Reshaping a nanobody against an AbiEi family antitoxin domain

The starting design was a 124-residue nanobody set against a mostly helical surface of a type IV toxin-antitoxin system AbiEi family antitoxin domain-containing protein from Saprospirales. Every structure and binding outcome here was predicted from modeled complexes, and none was measured.

Target: MKNLSNIAQLFERNSGIIGVKTLLENGVPYYHIKGLLADGVIVRLRRGVYKWAAKETDEMAEVARIVPKGVFCLLSAAFYFRLTTTVPGRHHLAIPDDRKVVLPDYPPIQLYFWNETPYSLGVATAELTGGSIKIYDLEKTVCDIIRHRNKIGFEVLKEILKNYLDRKDRNLNRLHFYAKQLNIFNKVDEFLNILL

Starting nanobody: QVKLEESGGGLVQAGGSLRLSCAASERTDNYLGWAWFRQAPGAEREFVAVIRWYSGSTYYADSVKGRFTISRDNAKVTVYLQMNNLKREDTAVYFCAVPYGGSNLRSPDGKHYWGQGTQVTVSS

Numbering runs sequentially along each chain rather than by an antibody scheme. In the nanobody's CDR1, the N30 backbone hydrogen-bonded to target R170, and L32 lay against target L165 and L172. In CDR2, Y54 rested on target L172, N173, H176 and F185 and hydrogen-bonded to N173, while R52 and S55 bonded to target N193 and D189, respectively. In CDR3, the G102 backbone bonded to target D166, and N104 leaned on target L196. Each change below was made in the nanobody and judged against the current lead, initially this design.

With G102A in place in CDR3, the target was predicted to be engaged better. Alanine kept glycine's backbone hydrogen bond to target D166 and added contact with K162 and L165. Its methyl group probably filled a small gap against the helix. This became the current lead.

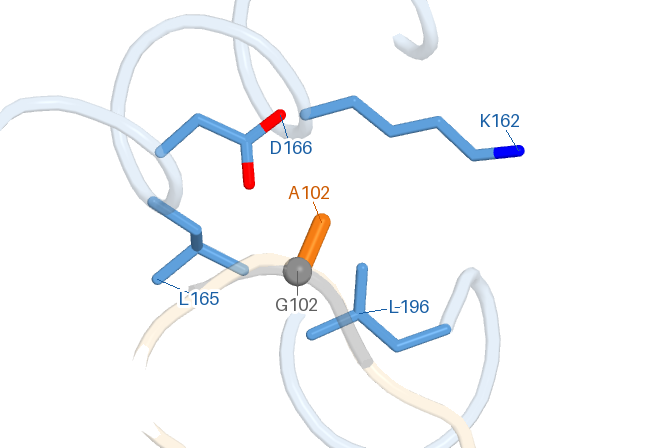
G102A beside target K162, L165 and D166, with the old side chain gray, the new one orange and target residues blue. These views use one predicted model apiece and draw its polar contacts as dashes; the text counts only contacts that most of the models share.

The model indicated that R52L in CDR2 left the interface about as strong as before. In the current lead, arginine formed a salt bridge with target D189 and lay against N193, and leucine only grazed them. Binder S57 picked up a hydrogen bond to D189 and Y59 settled against N193, which may have compensated. The change was not kept.

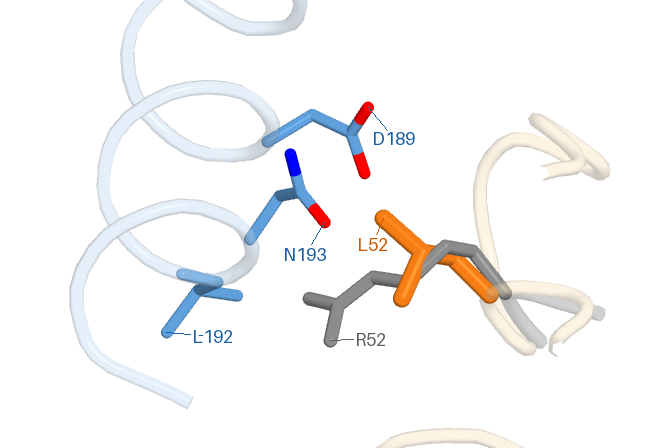
R52L with target D189, L192 and N193.

Together, L32V, Y54L and S103L, one in each CDR, seemed very unfavorable to predicted binding. The nanobody could no longer be placed reliably, so there were no new contacts to interpret. S103 had scarcely reached target L196, but L32 and Y54 had both made substantial hydrophobic contact. Shrinking both may have removed too much, though no single change could be blamed. All were dropped.

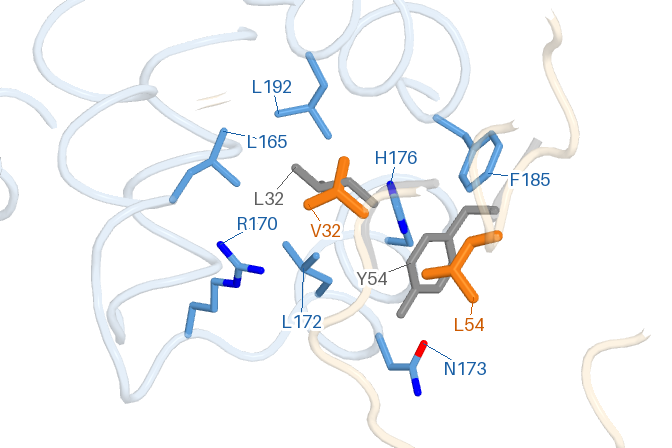
Y54L and L32V with target L165, L172, N173, H176 and F185.

The next step combined R52L, Y54F and S57R in CDR2, and it came out ahead of the current lead in the prediction. Lacking tyrosine's hydroxyl, F54 gave up the hydrogen bonds to target N173 and sat among L175, H176, F185, V188, D189 and L192, a largely hydrophobic pocket suited to a plain aromatic ring. L52 made no steady contact, but R57, where serine had only brushed D189, took over the salt bridge and the contact with N193. Since R52L alone had been neutral, the gain probably involved the other two changes. All three were carried forward.

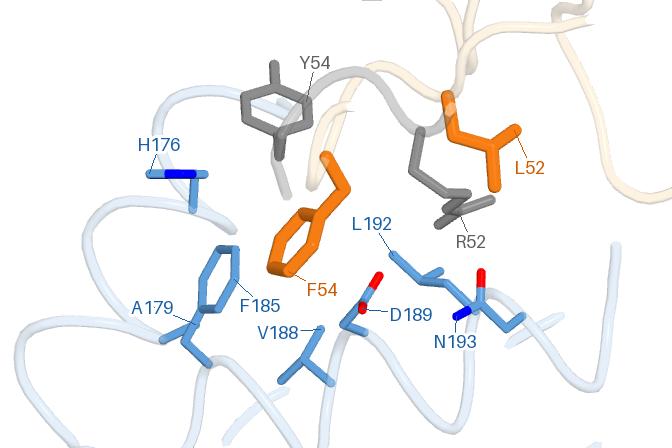
Y54F and R52L with target H176, F185, V188, D189, L192 and N193.

After L32I in CDR1, the predicted affinity was lower. Isoleucine kept contact with target L196 but exchanged R170 for L165. The backbone hydrogen bond from binder Y100 to R170 disappeared, as did the salt bridge from binder K111 to D166. Branching nearer the backbone may have disturbed the seating of neighboring CDR3. Leucine stayed.

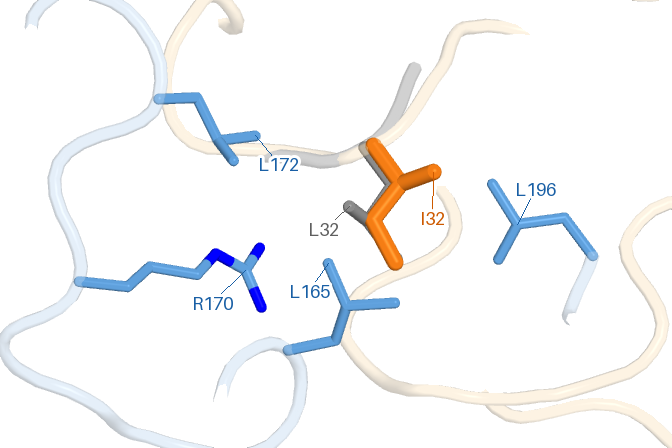
L32I with target L165, R170, L172 and L196.

Applied together in CDR3, L105P, D109N and H112Y were predicted to be neutral for binding. Proline lay against target L196 as leucine had, and positions 109 and 112 had no steady contact before or after. Elsewhere, gains and losses appeared to balance, with the backbone bond to target R170 passing from binder Y100 to G101. The current lead stood.

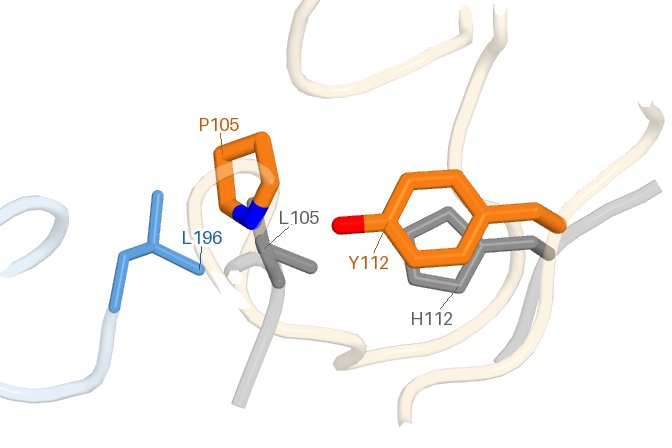
L105P and H112Y, with target L196.

With F54Y, R57S and A102G restoring three starting residues, the target was engaged less well in the model. Tyrosine returned to target N173 and lost the contacts with L175, F185, V188 and L192. Serine offered D189 a hydrogen bond in place of a salt bridge, and glycine gave up K162 and L165. This supported the earlier gains without separating their contributions, and the reversals were discarded.

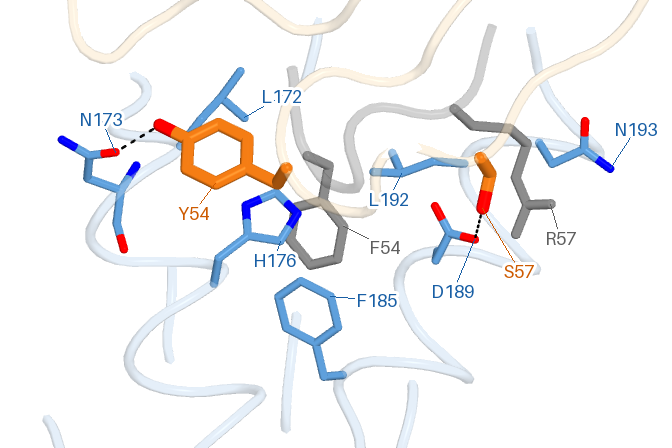
F54Y and R57S with target N173, H176, F185, D189 and N193.

The model suggested that D29E, L52K and L105P, spread over the three CDRs, greatly weakened the interface. Beforehand, D29 had hydrogen-bonded to target N173, L105 had touched L196, and L52 had made no steady contact. Afterward no dependable binding arrangement emerged, so contacts could not explain the loss. L105P had already been tolerated in another combination, which pointed tentatively to the other two. None was kept.

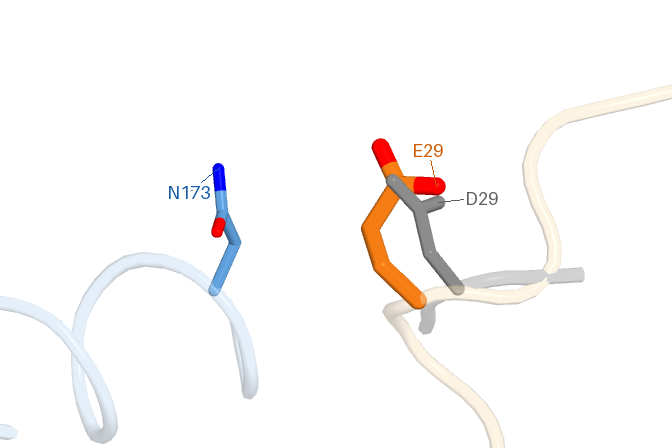
D29E with target N173.

The CDR3 pair A102R and N104R appeared strongly unfavorable to modeled binding. R102 kept the backbone bond to target D166 and added a salt bridge to it, but it brought a positive charge close to K162 and lost alanine's contact with L165. Binder K111 lost its own bridge to D166, and Y100 its bond to R170. R104, like asparagine, hardly reached L196. Crowding and repulsion at 102 were the likelier cause, although that change was not isolated. Both were dropped.

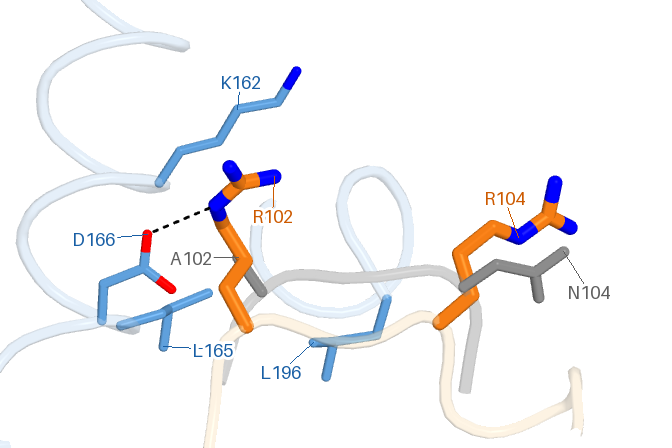
A102R and N104R with target K162, L165, D166 and L196.

Compared with the current lead, W53S with Y59R in CDR2 was computed to bind better. This was surprising, because serine lost tryptophan's contact with target L172, and arginine only skimmed N193, to which tyrosine had hydrogen-bonded. However, binder L32 regained L172 and L52 reached N193. Removing the bulky ring may have let the loops settle, but the contacts explained the gain only in part. Both changes were carried forward.

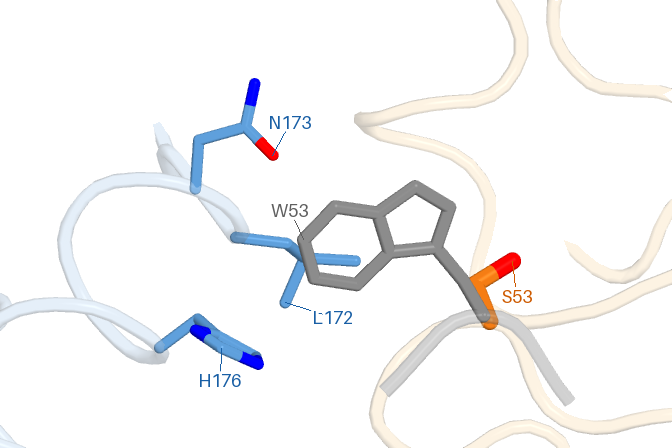
W53S with target L172, N173 and H176.

After D109N in CDR3, the expected affinity was about the same. Neither side chain steadily touched the target, so removing this charge probably mattered little, and the loss of binder L52's contact with target N193 carried no evident cost. The current lead was retained.

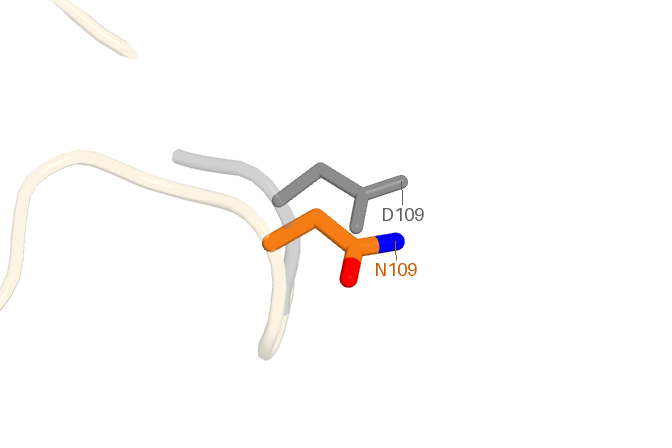
D109N, with no target residue close enough to be drawn.

Applied to this binder, G33A in CDR1 and P99S in CDR3 were predicted to be beneficial. Neither position had steady target contact before or after, so contacts did not account for the result. Alanine restricts a backbone more than glycine, and serine frees it relative to proline, so the pair may have adjusted how the loops were presented. This became the current lead.

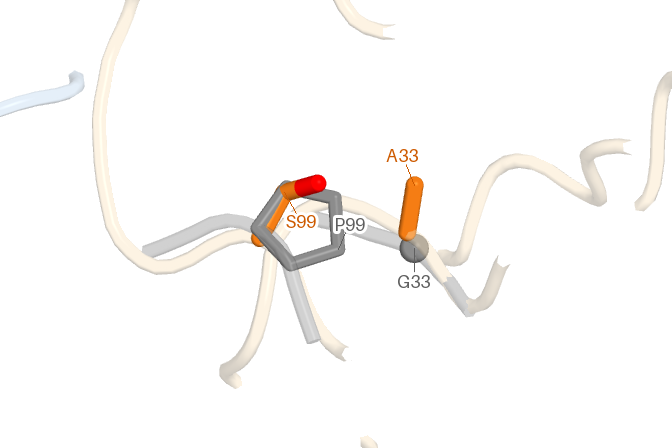
P99S and G33A, with no target residue close enough to be drawn.

With D29E alone in CDR1, the target was predicted to be engaged about as well as before. Aspartate by then only brushed target L172 and N173. The longer glutamate hydrogen-bonded to N173 to no clear advantage, perhaps because exposed polar groups bond just as well with water. The change was not kept. In hindsight it made L52K the main suspect in the earlier triple change, although the background differed and the starting design had accommodated arginine there.

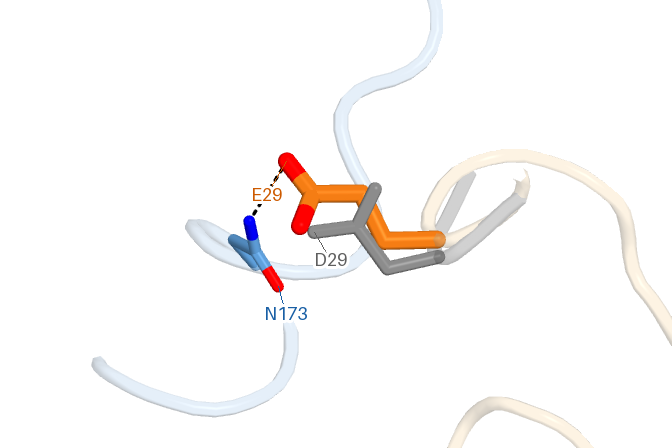
D29E with target N173.

In the model, L32H in CDR1 with L105V in CDR3 weakened the interface. Valine still touched target L196, as leucine had. Histidine kept L165, R170 and L196 and added a hydrogen bond to the L165 backbone, but it lost L172. A polar ring probably suited this leucine-rich patch less well, though the smaller valine may have contributed. Neither was adopted.

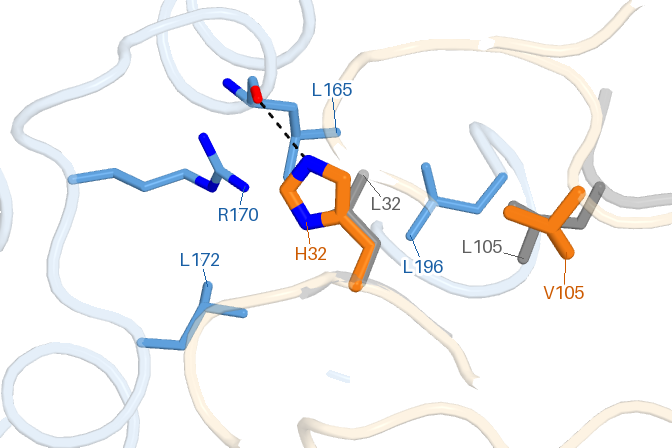
L32H and L105V with target L165, R170, L172 and L196.

S55Y in CDR2 seemed highly unfavorable to predicted binding. Tyrosine kept contact with target F185 and D189 and reached L192, but serine's hydrogen bond to D189 was gone. Binder F54 also lost L175, L32 lost L196 and A102 lost K162, while L52 gained L196. The large ring probably wedged the nanobody out of position, and serine stayed.

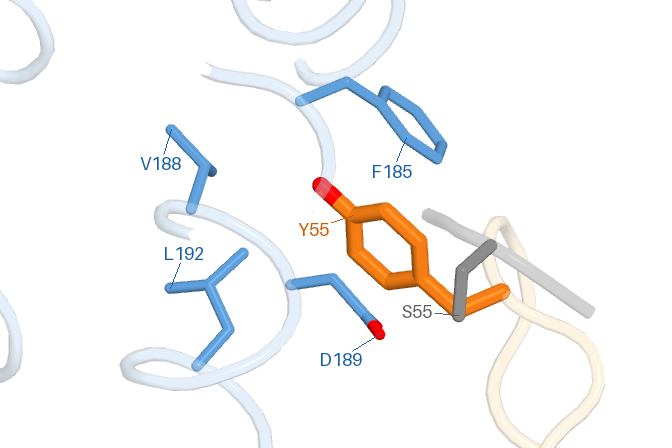
S55Y with target F185, V188, D189 and L192.

The best design overall carried G33A, R52L, W53S, Y54F, S57R, Y59R, P99S and G102A. It was predicted to bind far better than the starting design, with a confidently modeled interface.

Final nanobody: QVKLEESGGGLVQAGGSLRLSCAASERTDNYLAWAWFRQAPGAEREFVAVILSFSGRTRYADSVKGRFTISRDNAKVTVYLQMNNLKREDTAVYFCAVSYGASNLRSPDGKHYWGQGTQVTVSS

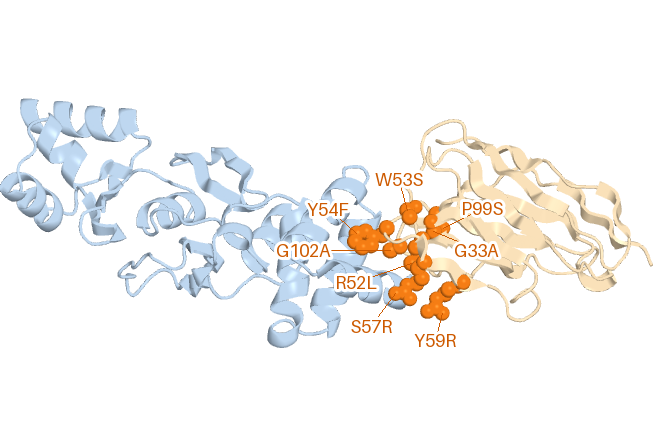
The final complex, with the target pale blue, the binder pale orange and side chains that differ from the start as orange spheres.

For this target, the predictions favored hydrophobic anchors bordered by well-placed polar groups. Binder position 54 did best with phenylalanine in the pocket formed by target L175, H176, F185, V188 and L192. Position 32 preferred leucine against L165, R170, L172 and L196, and position 102 suited alanine beside K162 and L165, with its backbone bonded to D166. Target D189 was served by a small hydrogen-bonding serine at 55 and an arginine at 57, and N193 by R57 and R59. Binder N30 and the Y100 backbone held target R170, K111 paired with D166, and a nonpolar residue at 105 covered L196.

The predictions argued against bulk at 55 and against even isoleucine at 32. Less certainly, since these came in combinations, they disfavored arginine at 102, lysine at 52, leucine at 54, and valine or histidine at 32. An added hydrogen bond or salt bridge did not reliably help, whereas the noncontacting pair A33 and S99 did, so the predictions favored attention to the residues supporting the loops as well as to those touching the target.